Engineer: The target is a DUF3168 domain-containing protein from Nocardiopsis, possibly just one domain of it. The site is mostly helical, with a short loop and a little strand.

Target sequence: MTVLDPSCPNLLATVISWHTQELPEVRAVTKNPATGQFKQAMPLVRFRPSPGGTSTWAGDTTTLLDVDWYDTSDDVLWASVRATTTVLERLAARHHAGLLVDDCAVHMVPGAAPYEDESVVRAFGVFRVTTRS

Starting nanobody sequence: QVQLQESGGGLVQAGGSLRLSCAVSGISSSTYANYWYRQAPGKQRELVAIIFIQGIIFYADSAKGRFTISRDNTKNTVYLQMDNLKPEDTAVYYCNAGLRLDSYWGQGTQVTVSS

The two are predicted to dock like this:
């Protein structure tokens, strides 16, 4: 039975484990810290499954991951975006944390996104991840 | 006591090369991301390059293809090799070691590129 969960807990755990191993300078989470701790956790990247972004064919599961980056420095934000992209692309064709990742690639190129606190800069992008169970 | 000390700056003609060094003490260069910034007179400080803890490298657009960041963990030193220098590269160059909120700056080294 293929594990198909809207939150995709196996995939999120794998991506966070991989990202934390390869890029510890950018804190990887699935849920943003509380407001009083938010800036202290930066540079920050958040991974969430895109709503309705999972499909399965012949034992392969493709999941769209929403990726948000947060920082107080625009320069560091974009360095973090580039570094996360490199790290995620390196997960392709790799077995990590009990999951075989066939492919991991940009689906929607990261771009600047608005955020309510003017002292915070945000970027948003989408990655397509293909796994086998 | 954490200290970062830049060296290797100076005057060079356009098209020339310089190698900047950042000697790191009080922390290991391998446990922080290492940055090069520069600030030209009358301009805001800008990021030039980063080498992350695991060796991923980022270059700003102005540096790509001409500058190379590297790190020698046995000497606890970070380098910036600058080739094909242009007058626009004239600035004070700063190294930085950073991990989240921890941030340590050097005093800077002047690079002047004459036409």
């Amino acid at each position: 039975m293929t594990v198909l969960d809207p939150s995709c807990p196996n995939l999120l755990a794998t991506v966070i484990s991989w990202h934390t191993q390869e890029l510890p300078e950018v804190r990887a989470v699935t849920k943003n810290p509380a407001t009083g701790q938010f800036k202290q956790a930066m540079p920050l990247v958040r991974f969430r499954p895109s709503p309705g972004g999972t499909s399965t064919w012949a034992g392969d599961t493709t999941t769209l991951l929403d990726v948000d980056w947060y920082d107080t420095s625009d320069d560091v934000l974009w360095a973090s975006v580039r570094a996360t992209t490199t790290v995620l692309e390196r997960l392709a064709a790799r077995h990590h944390a009990g999951l075989l990742v066939d492919d991991c690639a940009v689906h929607m190129v990261p771009g600047a996104a608005p955020y309510e606190d003017e002292s915070v800069v945000r970027a948003f992008g989408v990655f397509r991840v293909t796994t086998r169970s | 006591q954490v200290q970062l000390q830049e060296s290797g700056g100076g005057l060079v003609q356009a098209g020339g090369s310089l190698r900047l060094s950042c000697a790191v003490s009080g922390i290991s260069s391998s446990t922080y991301a290492n940055y090069w910034y520069r600030q030209a007179p009358g301009k805001q400080r800008e990021l030039v390059a980063i080498i992350f803890i695991q060796g991923i490298i980022f270059y700003a657009d102005s540096a790509k293809g001409r500058f190379t960041i590297s790190r020698d963990n046995t000497k606890n030193t970070v380098y910036l090799q600058m080739d094909n220098l242009k007058p626009e590269d004239t600035a004070v160059y700063y190294c930085n070691a950073g991990l989240r909120l921890d941030s340590y700056w050097g005093q800077g080294t002047q690079v002047t590129v004459s036409s």

Where does the binder sit?

Analyst: All structures and binding effects here come from computational prediction, not laboratory measurement. Numbering is sequential along each chain, not an antibody scheme. The binder's CDR2 lies against target residues Q21 to E25 and the helix bearing A79, R82 and A83. CDR1 meets target E25, and CDR3 reaches P24, E25 and R27. Each round is compared with the parent sequence, the best design so far.

Engineer: Binder F52, in CDR2, rests against target L23, E25, A79 and A83. Does F to N at position 52 improve binding?

Analyst: No, predicted binding is far worse, and the binder cannot be placed reliably. A small polar amide probably cannot fill the largely nonpolar space the ring occupies.

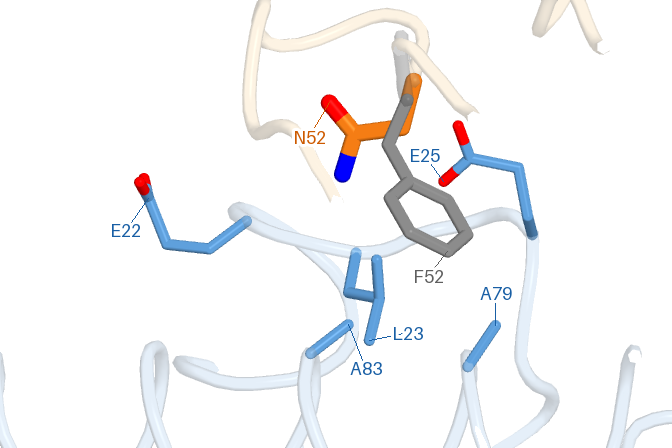
F to N at position 52, overlaid on the earlier pose, with the old side chain gray, the new one orange and target E22, L23, E25, A79 and A83 blue. Throughout, dashed lines are the polar contacts of just the one model drawn; only those that persist from model to model count as bonds in the text.

Engineer: Take F to I at position 52 with L to D at position 101, a CDR3 residue that grazes target Q40. Does binding drop?

Analyst: Yes, it is predicted to drop steeply, with no dependable pose. Isoleucine may be a poor substitute for a flat ring, but the new aspartate could also contribute.

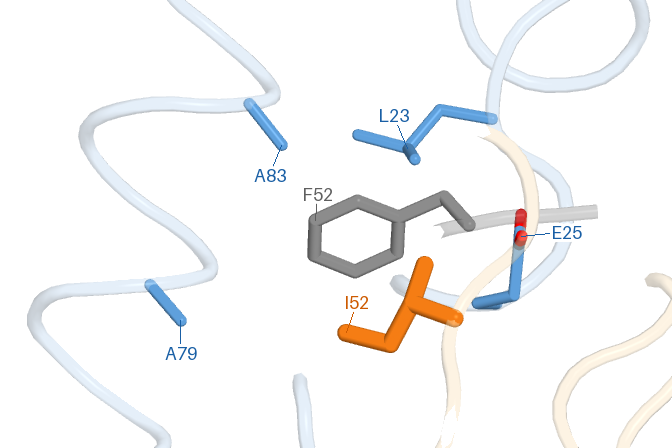
F to I at position 52, with target L23, E25, A79 and A83.

Engineer: Binder N34, in CDR1, has no consistent target contact. Does N to T at position 34 bind more tightly than the parent sequence?

Analyst: Yes, it is predicted to bind more tightly, and T34 is carried forward. Threonine makes no consistent contact either, so the contacts don't explain the gain.

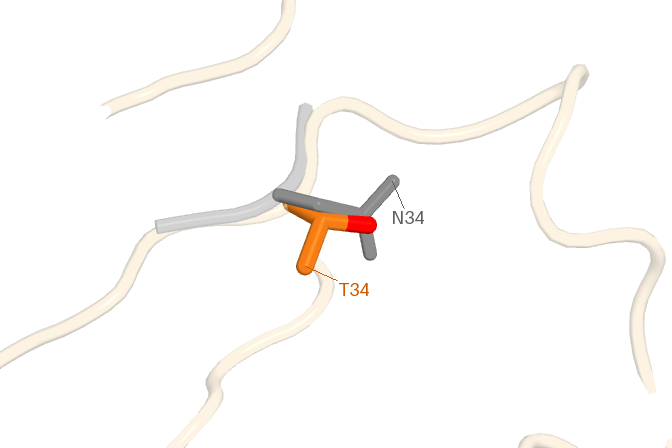
N to T at position 34, with no target residue near enough to draw.

Engineer: I need a binder at least as good as the parent sequence. Its CDR2 residue I53 touches target P24 and E25, with a backbone hydrogen bond to E25. Does I to N at position 53 clear that bar?

Analyst: No, it is predicted to fall far short. Asparagine keeps those contacts, and binder R100 moves away from target R27, so the cause isn't obvious. Perhaps a nonpolar side chain suits the proline ring better.

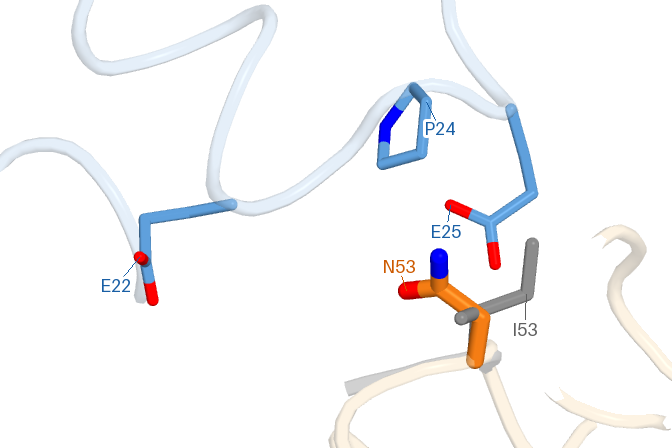
I to N at position 53, with target E22, P24 and E25.

Engineer: Binder F58, in CDR2, lies against target A79 and R82, and L99, in CDR3, against target E25. Would F to Y at position 58 plus L to N at position 99 hurt binding?

Analyst: No, the prediction shows no real effect, and the parent sequence stays. Y58 keeps the ring's contacts, while N99 leaves the target and binder R100 loses its hydrogen bond to the target's P24 backbone. Those contacts seem dispensable, unless the tyrosine compensates.

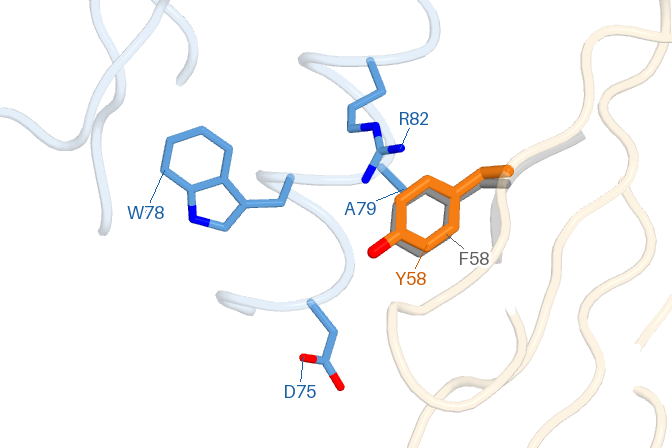
F to Y at position 58, with target D75, W78, A79 and R82.

Engineer: Predict how L to E at position 99 alone, replacing that leucine beside target E25, affects complex formation.

Analyst: Complex formation is predicted to be disfavoured. E99 makes no lasting contact, and binder R100 loses its bond to target P24 while gaining contact with M42. The asparagine variant tolerates similar losses, so repulsion from target E25 is the likelier cause.

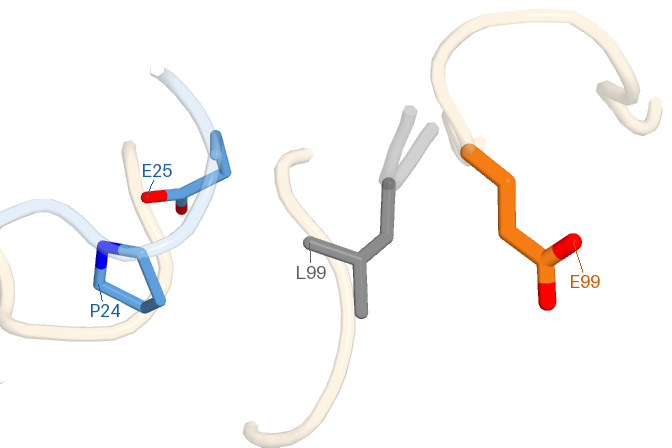
L to E at position 99, with target P24 and E25.

Engineer: Binder F52 now touches target L23, E25 and A83, while I53 meets P24 and E25. Does F to I at position 52 with I to N at position 53 improve binding?

Analyst: No, computed binding is much worse, and the placement becomes uncertain. N53 is already very costly alone, so this round says little about isoleucine.

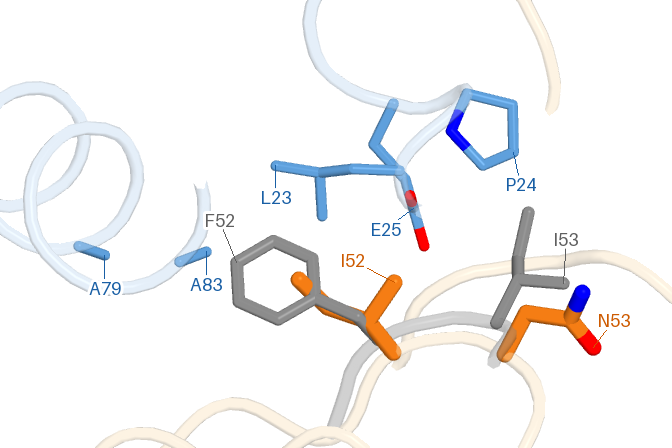
F to I at position 52 and I to N at position 53, overlaid on the earlier pose, with target L23, P24, E25, A79 and A83.

Engineer: Binder I56, in CDR2, sits against target A83. Judge I to G at position 56: does binding drop?

Analyst: Yes, predicted binding drops sharply, and no trustworthy pose emerges. Glycine removes the nonpolar side chain facing the helix and may also loosen the binder's loop.

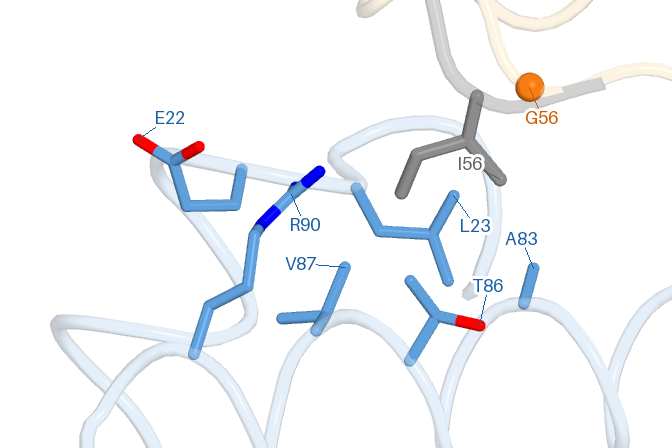
I to G at position 56, with target E22, L23, A83, T86, V87 and R90.

Engineer: Back to the ring against target L23, E25 and A83. Does F to R at position 52 bind more tightly than the parent sequence?

Analyst: No, binding is predicted to be far weaker, with no settled placement. Although target E25 offers an opposite charge, burying arginine among leucine and alanine probably costs too much.

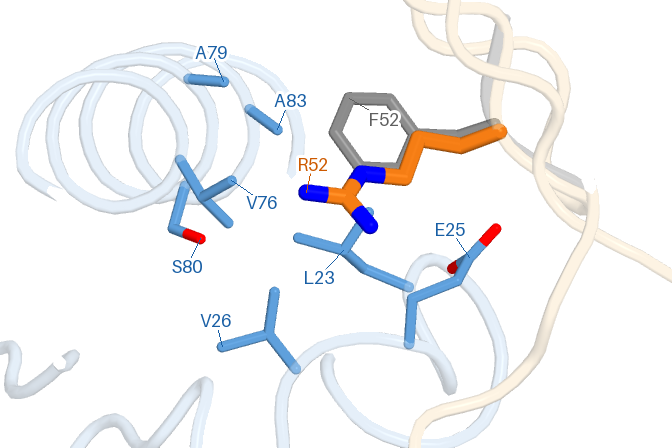
F to R at position 52, overlaid on the earlier pose, with target residues including L23, E25, A79 and A83.

Engineer: Binder R100, in CDR3, hydrogen-bonds to the target's P24 backbone and lies against R27 despite their like charges. Is R to K at position 100 at least as good as the parent sequence?

Analyst: No, it falls short in the prediction. Lysine instead bonds to the target's K39 backbone and touches M42, while binder L101 loses target Q40. Positive charge alone apparently doesn't hold this loop in place.

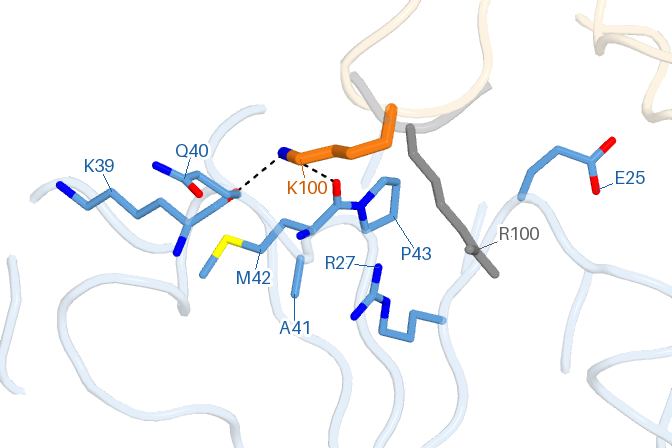
R to K at position 100, with target residues including E25, R27, K39, Q40 and M42.

Engineer: Would I to R at position 56, facing target A83, plus R to W at position 100, beside target P24 and R27, hurt how the binder sticks?

Analyst: Yes, it's predicted to hurt badly, leaving the pose unresolved. Arginine may suit the surface around A83 poorly, or tryptophan may be too bulky; their effects can't be separated.

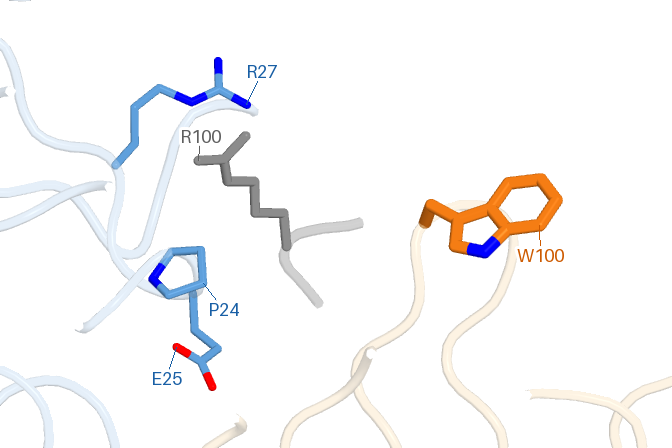
R to W at position 100, overlaid on the earlier pose, with target P24, E25 and R27.

Engineer: What does R to D at position 100, reversing the charge next to target R27, do to complex formation?

Analyst: It is predicted to be disfavoured. Aspartate finds no stable contact, and binder L99 loses target E25. The side chain may be too short to pair with R27, or be repelled by E25.

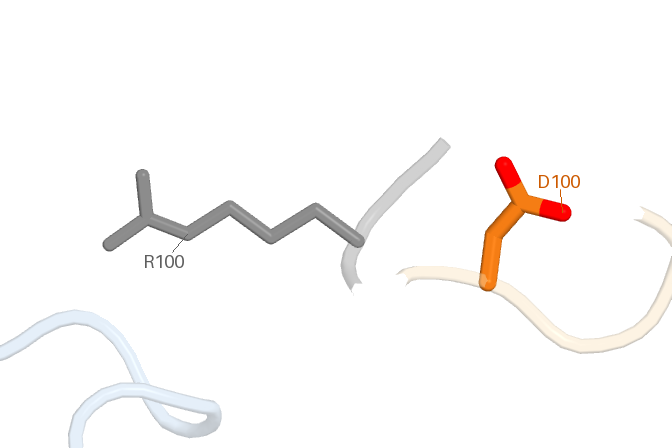
R to D at position 100, with the old binder overlaid on the new pose and no target residue near enough to draw.

Engineer: Binder Q54, in CDR2, touches target E22. Does Q to K at position 54 improve binding?

Analyst: Yes, predicted binding improves, and K54 joins T34 in the parent sequence. Lysine still touches E22, and its positive charge plausibly complements that glutamate.

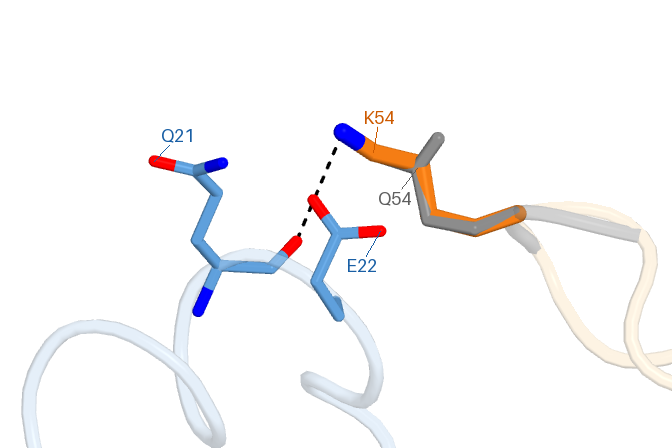
Q to K at position 54, with target Q21 and E22.

Engineer: Binder F52 contacts target L23, E25, A79 and A83, and R100 still meets target P24 and R27. With F to Y at position 52 and R to L at position 100, does binding drop?

Analyst: No, it is predicted to climb, and both replacements are kept. Y52 retains L23, E25 and A83 and hydrogen-bonds to the A79 backbone. L100 gives up the P24 bond but lies against E25 and R27 without charge repulsion. Either change could explain the gain.

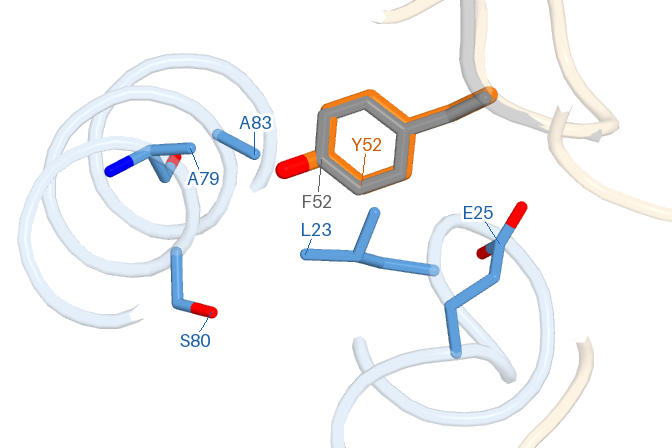
F to Y at position 52, with target L23, E25, A79, S80 and A83.

Engineer: Binder I56 now reaches target A83 and T86. Does I to A at position 56 bind more tightly than the parent sequence?

Analyst: No, modelled binding is far weaker, with no reliable pose. Alanine fares like glycine, suggesting that lost nonpolar bulk matters more than added flexibility.

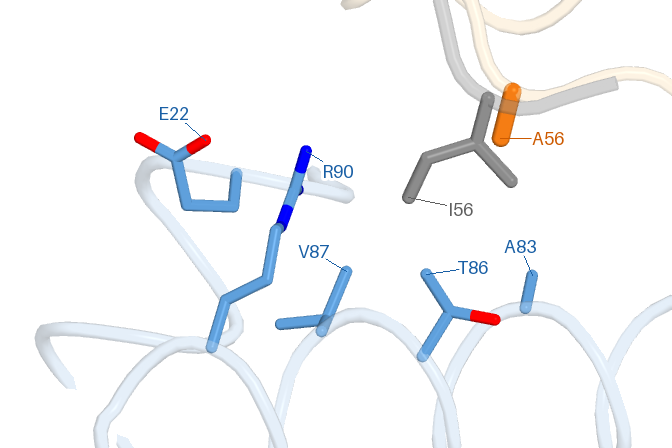
I to A at position 56, with target E22, A83, T86, V87 and R90.

Engineer: Binder F58 still rests on target A79 and R82. Does F to Y at position 58 alone at least equal the parent sequence?

Analyst: Yes, it roughly matches it in predicted binding, so F58 stays. Tyrosine touches the same residues, and its hydroxyl appears to add nothing.

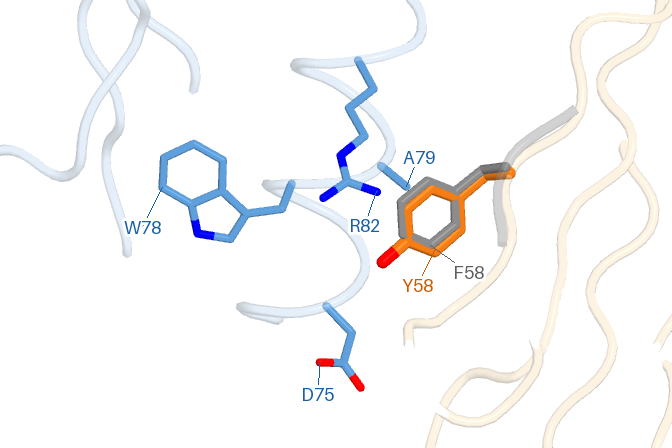
F to Y at position 58, with target D75, W78, A79 and R82.

Engineer: Binder A33, in CDR1, touches target E25, and L100 touches E25 and R27. Would A to Y at position 33 with L to M at position 100 hurt?

Analyst: Yes, it's expected to hurt greatly. Y33 still meets E25, but M100 disengages, and binder L99 and L101 lose target E25 and Q40 respectively. The larger ring may crowd CDR3 away, though methionine could share the blame.

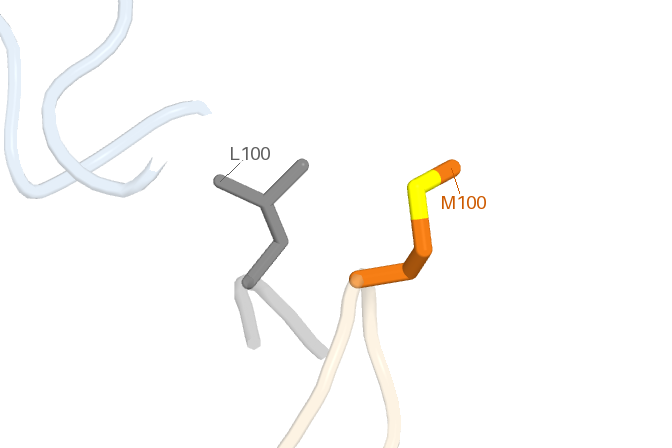
L to M at position 100, with the old binder overlaid on the new pose and no target residue near enough to draw.

Engineer: Binder F58 meets target A79 and R82, and L99 meets target P24 and E25. Predict the outcome of F to L at position 58 with L to E at position 99.

Analyst: Complex formation is predicted to be strongly disfavoured. L58 touches A79, R82 and A83, while E99 loses contact. Binder I53 gains target P24 and binder Y59 makes a backbone hydrogen bond to target R82, but binder I56 and L100 lose A83 and R27 respectively. Glutamate probably repels target E25 again; the leucine's share is uncertain.

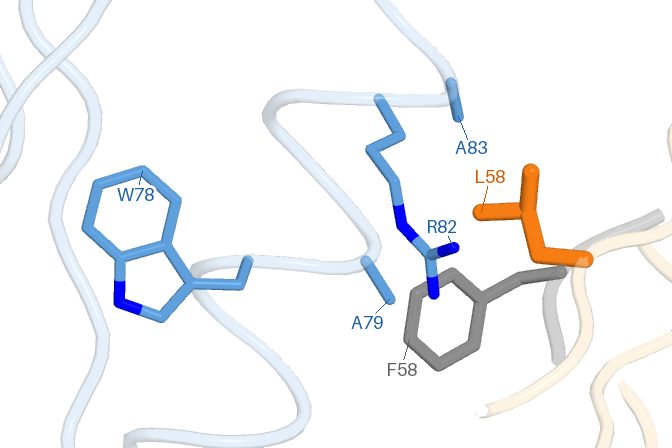
F to L at position 58, with target W78, A79, R82 and A83.

Engineer: Which design comes out best overall?

Analyst: The one with N to T at position 34, F to Y at position 52, Q to K at position 54 and R to L at position 100: QVQLQESGGGLVQAGGSLRLSCAVSGISSSTYATYWYRQAPGKQRELVAIIYIKGIIFYADSAKGRFTISRDNTKNTVYLQMDNLKPEDTAVYYCNAGLLLDSYWGQGTQVTVSS

It is predicted to bind far better than the start. Its interface is modelled with confidence, and there binder K54 forms a salt bridge with target E22 and a hydrogen bond to the Q21 backbone.

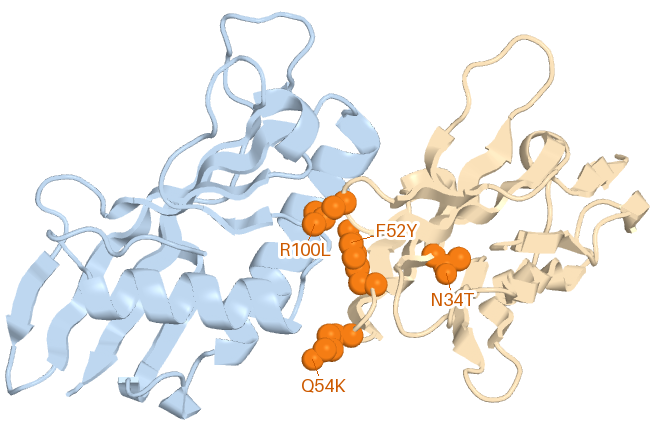
The whole final complex, with the target pale blue, the binder pale orange and side chains that differ from the start as orange spheres.

Engineer: So what does this target want from a binder?

Analyst: The predictions favour a largely nonpolar CDR2 spanning the target's loop and helix. That means an aromatic ring at binder position 52 between target L23 and A83, isoleucine at 53 beside target E25, and isoleucine at 56 against target A83 and T86. Position 58 accepts phenylalanine or tyrosine against target A79 and R82, and lysine at 54 complements target E22.

Outside CDR2, they favour threonine at 34, for unclear reasons, and leucines at 99 and 100 along target P24, E25 and R27, although L100 is supported only together with Y52. They argue against asparagine or arginine at 52, asparagine at 53, shrinking 56, acidic residues at 99 or 100, lysine at 100 and, less certainly, a bulky residue at 33.